The target is UPF0248 protein ENI78_03255, from Archaea.

Target sequence: MVKGIKNGSYMVKKLLDELRWHPEKSLEDVEIVYLHRGAPDDRKTVKATEVKRFDRGYFVLLHHGREVYIPYHRVLEIRRGEKVLYRKKS

Starting minibinder: LDLSGVRTREDVAEAFDYAFRLMLRELGRPDAIELGEADDVSEEAFDDVIEEIKEKGLPQSLADLFKAIKRLHREEARREREREREREHHQ

The predicted pose of the binder on its target:
Amino acid sequence: MVKGIKNGSYMVKKLLDELRWHPEKSLEDVEIVYLHRGAPDDRKTVKATEVKRFDRGYFVLLHHGREVYIPYHRVLEIRRGEKVLYRKKS
Amino acid sequence: LDLSGVRTREDVAEAFDYAFRLMLRELGRPDAIELGEADDVSEEAFDDVIEEIKEKGLPQSLADLFKAIKRLHREEARREREREREREHHQ
């Protein structure tokens, strides 16, 4: 299925699409960590199931009923449970 | 937008965020951003937003802006690789 840690924003979108469309997989246990300056440790974590929409150039979240657009290169890490599926190359 | 001062990795990241805010304005979402300070950008991020602009029918001038910033990103990446080679040669 997913082999090791993947890098880059292209890999982020591709990885999320693979998880969304795999017959026996879902986003249910997937968390996305993204860069957000001013938050604790300059990052926020969201459950992938809470993402409103995965567009080509960004994903869309709802914060207090307001849409927030996050470009994929801001993603620092994608995990399923405790397993890291993607980590941004520094 | 004046890109003549864009030289560093940080400058490229800031330019990307500026263009991204312009894209959100074109989408009718000028306040849909919580990015904070800019972060490093991959080459794939440029391609993704350029295709988004095409798919949404947004102005070509916006796509051209991202393409211009992408060229500066490539130049910065080339300079970084050259500096690394020079460091290795002198070590």

All structures and binding outcomes described here are computed predictions, not measurements.

## Variant 1

Q: What does D40E/E44D/D48M do to predicted recognition of the target? In the binder's second helix, E44 rests on target Y10 and D48 grazes S9, R56 and G57. Loop residue D40 grazes target H73 and K88.

A: Recognition improves, and this becomes the running best. M48 packs against target S9, Y10, K13 and Y72, while D44 hydrogen-bonds to the backbone of S9 and Y10. E40 stays peripheral. A long nonpolar chain probably suits the tyrosines, and a short acid the backbone, though their contributions cannot be separated.

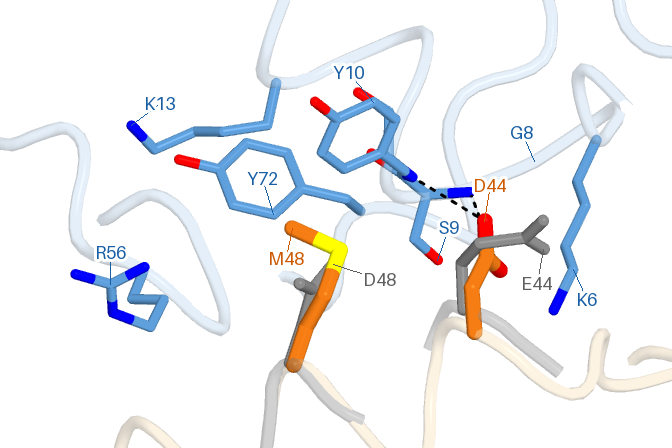
Binder swaps D48M and E44D near target S9, Y10, K13 and Y72, with old side chains gray, new ones orange and target residues blue. Dashes in these pictures mark polar contacts in a single prediction; some don't hold up in repeat predictions, and the text doesn't count them.

## Variant 2

Q: In the binder's first helix, F16 lies against target P71 and H73, and L24 against Y69. Does F16E/L24S weaken predicted binding?

A: Yes, greatly, so the running best stands. The binder cannot be placed reliably. Both swaps make a nonpolar contact polar, which probably leaves these target rings poorly covered.

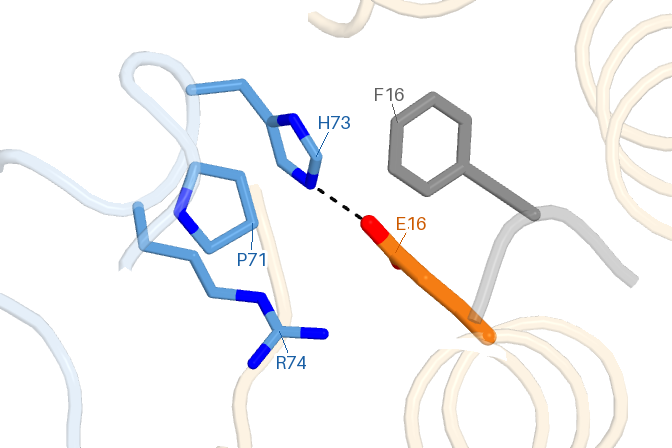
Binder swap F16E near target P71, H73 and R74.

## Variant 3

Q: In the binder's loop, D39 touches target L35 and forms a salt bridge with K88, while V41 rests on H73. How does D39A/V41P fare against the running best?

A: It fares better in the prediction and is carried forward. A39 contacts target R74 and makes a backbone hydrogen bond to H73, which P41 still covers. Binder S42 gains a hydrogen bond to target S9. The salt bridge seems dispensable, and proline may steady the loop.

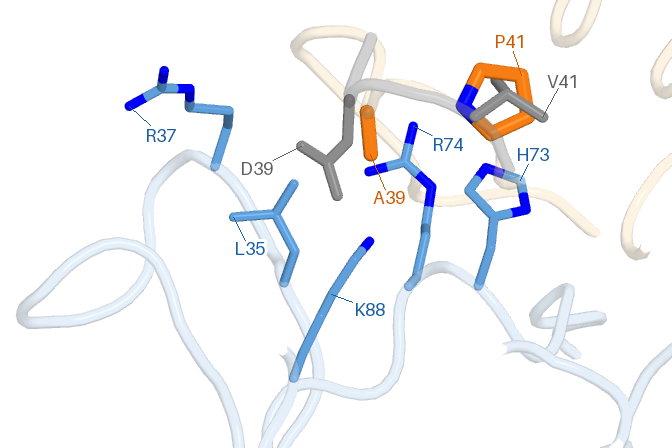
Binder swaps D39A and V41P near target H73, R74 and K88.

## Variant 4

Q: Binder loop residue L35 packs against target P71 and R74, and M48 against S9, Y10, K13 and Y72. Is L35S/M48N predicted to enhance affinity, reduce it or leave it alone?

A: It sharply reduces predicted affinity and is dropped. S35 only brushes target H36 and R37, and N48 scarcely reaches S9, Y10, R56 and G57. Lost packing at either position could be responsible.

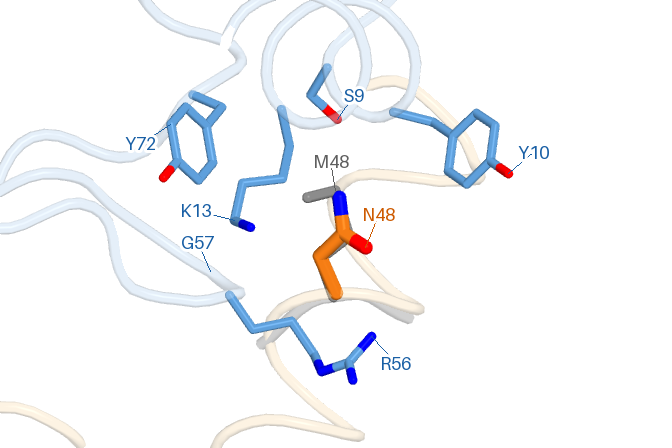
Binder swap M48N near target S9, Y10, K13 and Y72.

## Variant 5

Q: How does the loop change I33V/L35P/S42G affect modelled recognition? Binder I33 has no stable contact, L35 lies against target P71 and R74, and S42 hydrogen-bonds to S9.

A: Recognition improves, giving a new running best. V33 grazes target V68, P35 grazes H36 and R37, and G42 has no lasting partner. The contacts do not explain the gain, which may come from loop shape. Since leucine 35 can be spared here, M48N looks the likelier problem in variant 4.

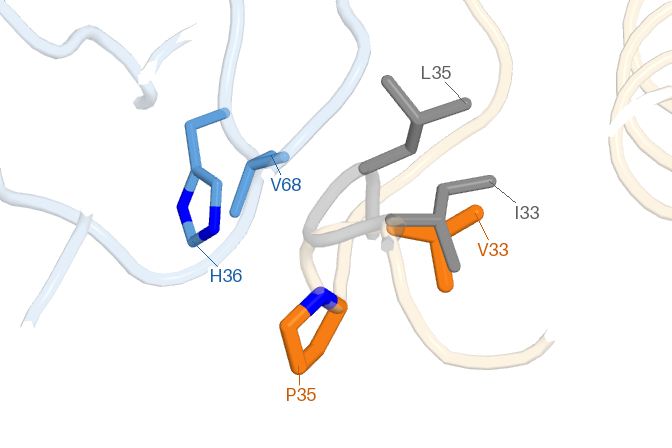
Binder swaps L35P and I33V near target H36 and V68, with the old binder overlaid on the new pose.

## Variant 6

Q: Binder loop residue E37 contacts target L35 and R37, close to the like-charged D42. In the second helix, A45 sits against target H73. Is E37D/A45L expected to weaken binding?

A: Yes, severely, and it is discarded. No dependable pose emerges. Leucine may be too bulky for alanine's place against the histidine, although the shorter acid could also matter.

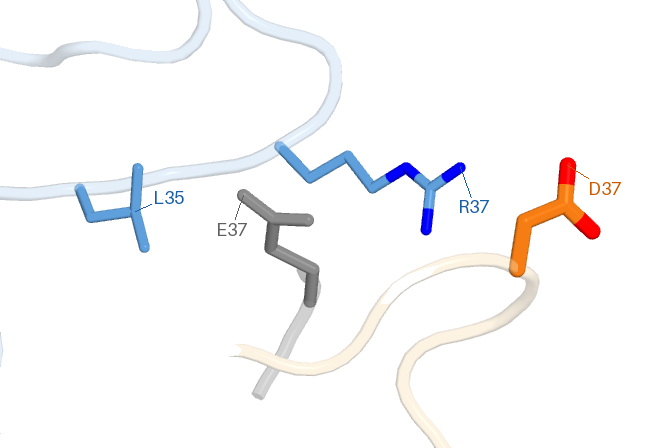
Binder swap E37D near target L35 and R37, overlaid on the earlier design's pose.

## Variant 7

Q: Binder loop residue R29 pairs with target E67 and touches Y69. E52, in the second helix, hydrogen-bonds to target Y58 and the backbone of R56 and G57, near the acidic D55. How does R29E/E52Q compare with the running best?

A: It fares about equally in the prediction, so nothing is carried forward. E29 still touches target Y69 but faces E67 with a like charge. Q52 keeps the backbone bonds and sheds the repulsion from D55, along with the hydrogen bond to Y58. The effects may cancel, or both may be small.

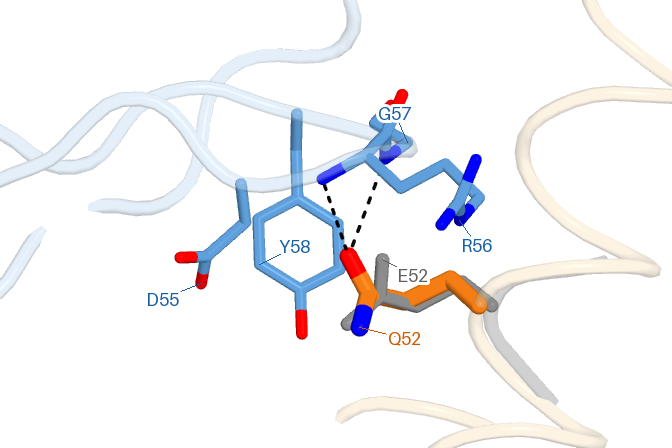
Binder swap E52Q near target D55, R56, G57 and Y58.

## Variant 8

Q: On the binder's helices, F16 covers target P71 and H73, M23 touches Y58, and E55 forms a salt bridge with R56. How would you classify the predicted effect of F16L/M23Q/E55D on affinity?

A: Strongly affinity-reducing, so it is not kept. The model finds no convincing placement. Leucine may be a poor substitute for a flat aromatic ring, but the polar Q23 and shorter D55 could share the blame.

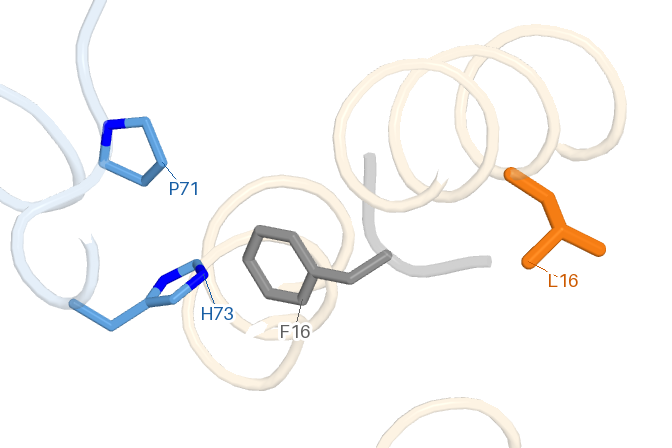
Binder swap F16L near target P71 and H73, overlaid on the earlier design's pose.

## Variant 9

Q: What happens to predicted recognition with D44E/M48G? Binder D44 touches target N7 and bonds to the backbone of S9 and Y10, while M48 packs against S9, Y10, K13 and Y72.

A: Recognition suffers badly, and the running best stays. E44 merely rests on target Y10, and G48 hardly reaches R56 and G57. Binder F16 also loses target P71. The swaps remove both contacts gained in variant 1, and glycine may loosen the helix too.

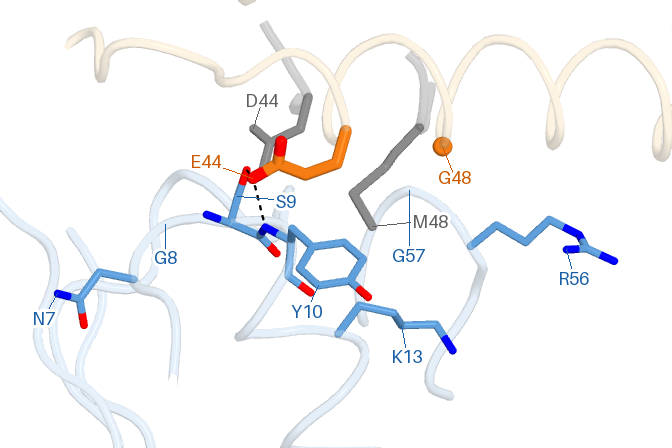
Binder swaps D44E and M48G near target N7, S9, Y10 and K13.

## Variant 10

Q: Binder loop residue D31 grazes target R66, and K56 in the second helix hydrogen-bonds to Y58. Does D31E/K56A weaken modelled binding?

A: Yes, it does, and it is set aside. E31 makes a backbone hydrogen bond to target R66, but A56 has no steady partner, and binder E52 loses its bond to target G57. The losses around Y58 plausibly outweigh the gain.

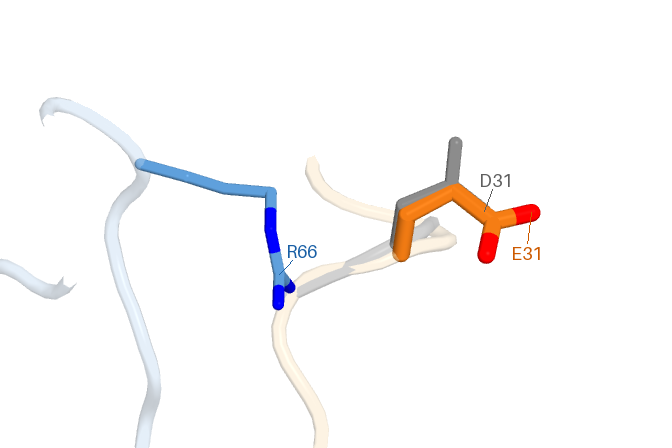
Binder swap D31E near target R66.

## Variant 11

Q: Binder F16 rests on target P71 and H73, and L24 on Y69. How does F16S/L24K fare?

A: It is predicted to fare far worse and is dropped. No reliable pose is found. As in variant 2, the first helix probably needs its nonpolar face, though neither variant tells the two positions apart.

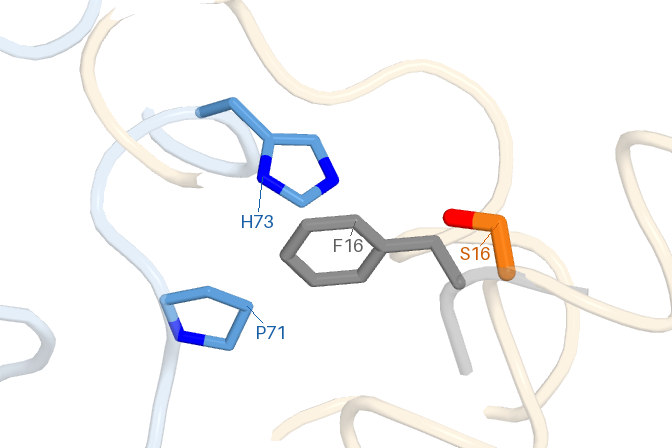
Binder swap F16S near target P71 and H73, overlaid on the earlier design's pose.

## Variant 12

Q: Binder R29 and E55 form salt bridges with target E67 and R56, respectively. R29 and loop residue A32 both touch target Y69, and A32 bonds to it backbone to backbone. Which way, if any, does R29K/A32L/E55A move predicted affinity?

A: It reduces it, leaving the running best unchanged. K29 preserves arginine's contacts, but L32 trades the pairing with target Y69 for packing against R66. A55 touches target R56 without a salt bridge. Those two swaps are therefore the likelier causes.

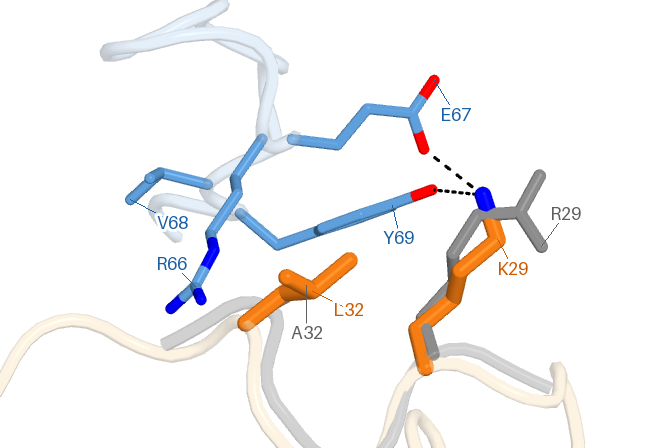
Binder swaps A32L and R29K near target R66, E67 and Y69.

## Variant 13

Q: How does E34M/M48T affect computed recognition? Binder loop residue E34 hydrogen-bonds to target Y34 and H63, pairs with K44 and touches H36 and V68. M48 lies against target S9, Y10, K13 and Y72.

A: Recognition suffers greatly, and the variant is discarded. Its placement is too uncertain to read contacts from. M34 cannot keep the salt bridge, but shortening residue 48, as in variants 4 and 9, may be explanation enough.

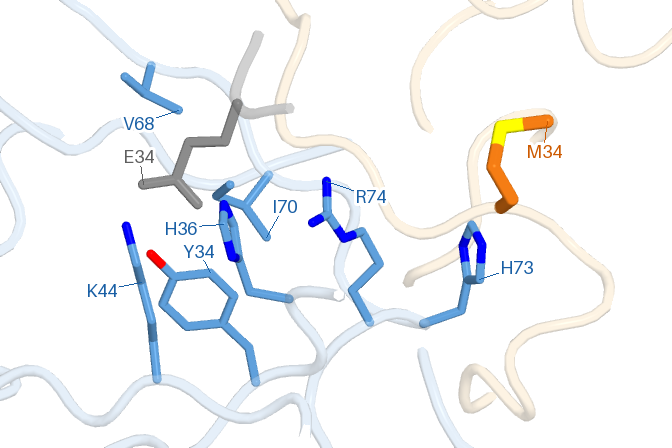
Binder swap E34M near target Y34, H36, K44 and V68, overlaid on the earlier design's pose.

## Variant 14

Q: Binder E37 touches target L35 and R37 near the acidic D42, while A77 in the third helix has no stable target contact. Does E37P/A77V weaken predicted binding?

A: No, it strengthens it, and this becomes the running best. P37 packs against target L35, R37 and D42, and binder P35 gains a backbone bond with R37. Proline removes a charge repulsion and may stiffen the loop. V77 remains off the interface, so any contribution is probably indirect.

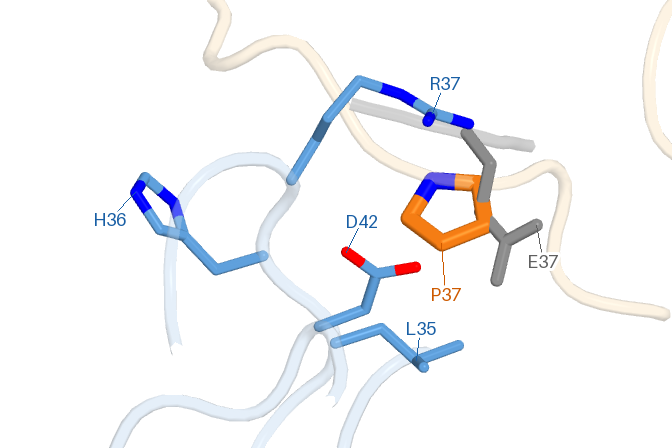
Binder swap E37P near target L35, R37 and D42.

## Variant 15

Q: Binder V33 grazes target V68. E34 hydrogen-bonds to target Y34, H36, H63 and, through its backbone, R74, and also touches V68. How does V33I/E34L compare with the running best?

A: It fares better in the prediction and takes over as the running best. I33 packs against target R66 and V68 and pairs backbone to backbone with E67 and Y69. L34 lies on target P71, and binder P35 now covers H36 and V68. The loop appears to settle differently along the target strand, outweighing the lost hydrogen bonds. Isoleucine had no stable contact here earlier, so its role probably depends on its neighbours.

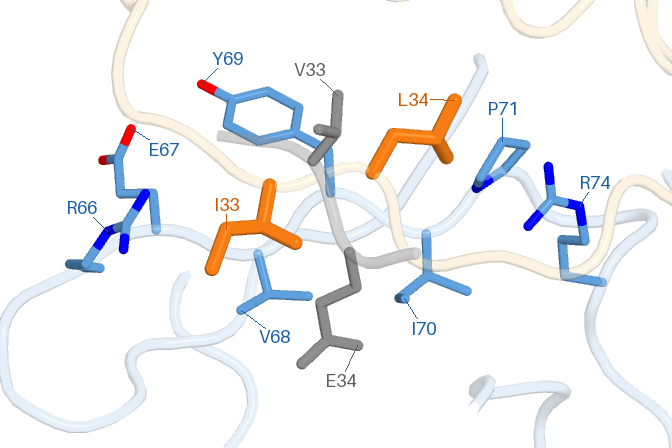
Binder swaps E34L and V33I near target R66, E67, V68, Y69 and P71.

## Variant 16

Q: Binder R29 pairs with target E67, close to the like-charged R53, and loop residue G42 has no lasting contact. Is R29H/G42Q expected to be affinity-enhancing, affinity-reducing or neutral?

A: Strongly affinity-reducing, so it is not kept. H29 only brushes target E67 and Y69, while Q42 touches G8 and hydrogen-bonds to S9. Binder P37 loses target L35. Variant 7 tolerated losing the salt bridge, so glutamine may be distorting the loop despite its new contacts.

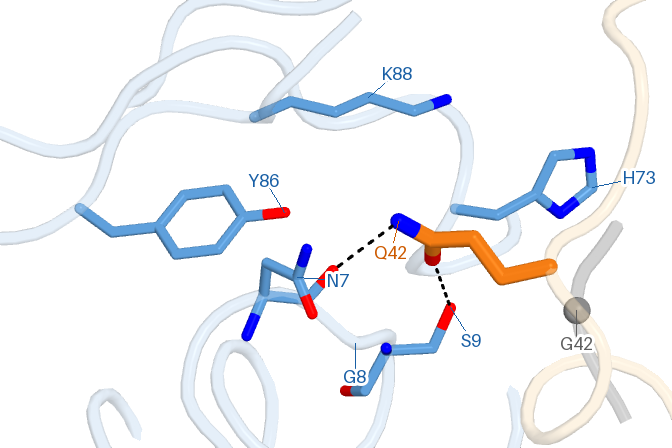
Binder swap G42Q near target N7, G8 and S9.

## Variant 17

Q: What does I33W/M48T/V49L do to predicted recognition? Binder I33 runs along target R66 to Y69, M48 packs against S9, Y10, K13, R56 and Y72, and helical V49 grazes G57.

A: Recognition suffers greatly, and the running best stands. W33 retains only the backbone bond to target E67, and T48 barely reaches the surface, although L49 packs against G57. Binder G36 and P37 also lose contacts. Tryptophan probably fits the strand poorly, while threonine seems too short.

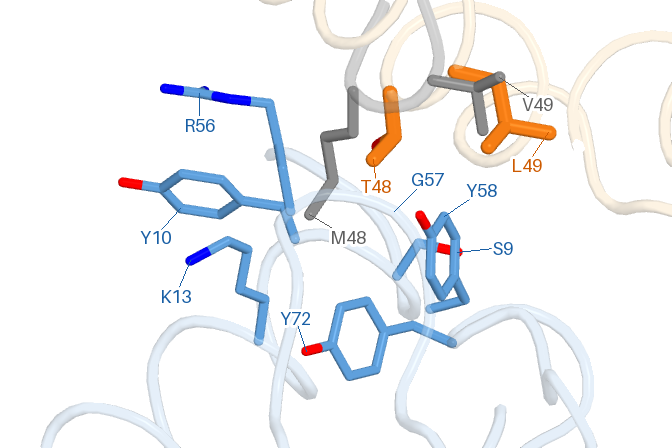
Binder swaps M48T and V49L near target S9, Y10, K13 and G57.

## The overall best

Variant 15 is the best design, with a confidently modelled interface and far better predicted binding than the start. It accumulates the swaps of variants 1, 3, 5, 14 and 15, with residue 33 back at isoleucine.

Final sequence: LDLSGVRTREDVAEAFDYAFRLMLRELGRPDAILPGPAAEPGEDAFDMVIEEIKEKGLPQSLADLFKAIKRLHREEVRREREREREREHHQ

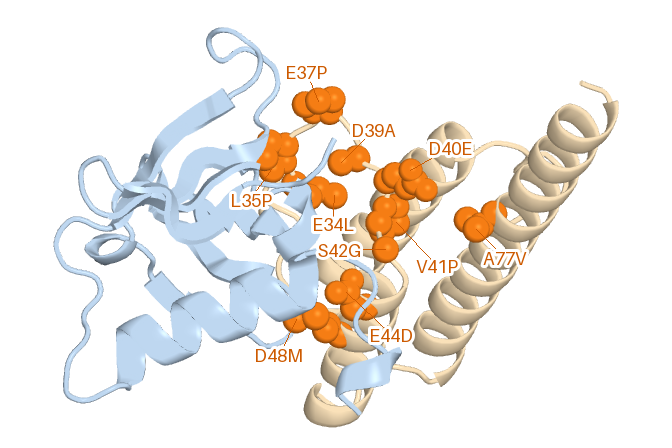
The final complex, with the target pale blue, the binder pale orange and side chains that differ from the start as orange spheres.

## What this target wants

Because swaps always came in groups, individual preferences are inferences. The predictions favor a largely nonpolar first helix, with binder F16, F20, M23 and L24 covering target Y58, Y69, P71 and H73, and D17 pairing with R74.

In the loop, they favor I33 pairing its backbone with the target strand at E67 and Y69, a nonpolar L34 on P71, prolines at 35, 37 and 41, and small residues at 32, 39 and 42.

In the second helix, they favor a short acid at 44 for the backbone of target S9 and Y10, a small residue at 45 against H73, and a long nonpolar methionine at 48 against Y10, K13 and Y72. Polar residues at 52, 55 and 56 appear to suit the stretch from target R56 to Y58.

The predictions argue against making the first helix's contact face polar, shortening residue 48, or adding bulk at 32, 33, 42 or 45. They also suggest that side-chain hydrogen bonds and salt bridges in the loop can be traded for closer packing and backbone pairing.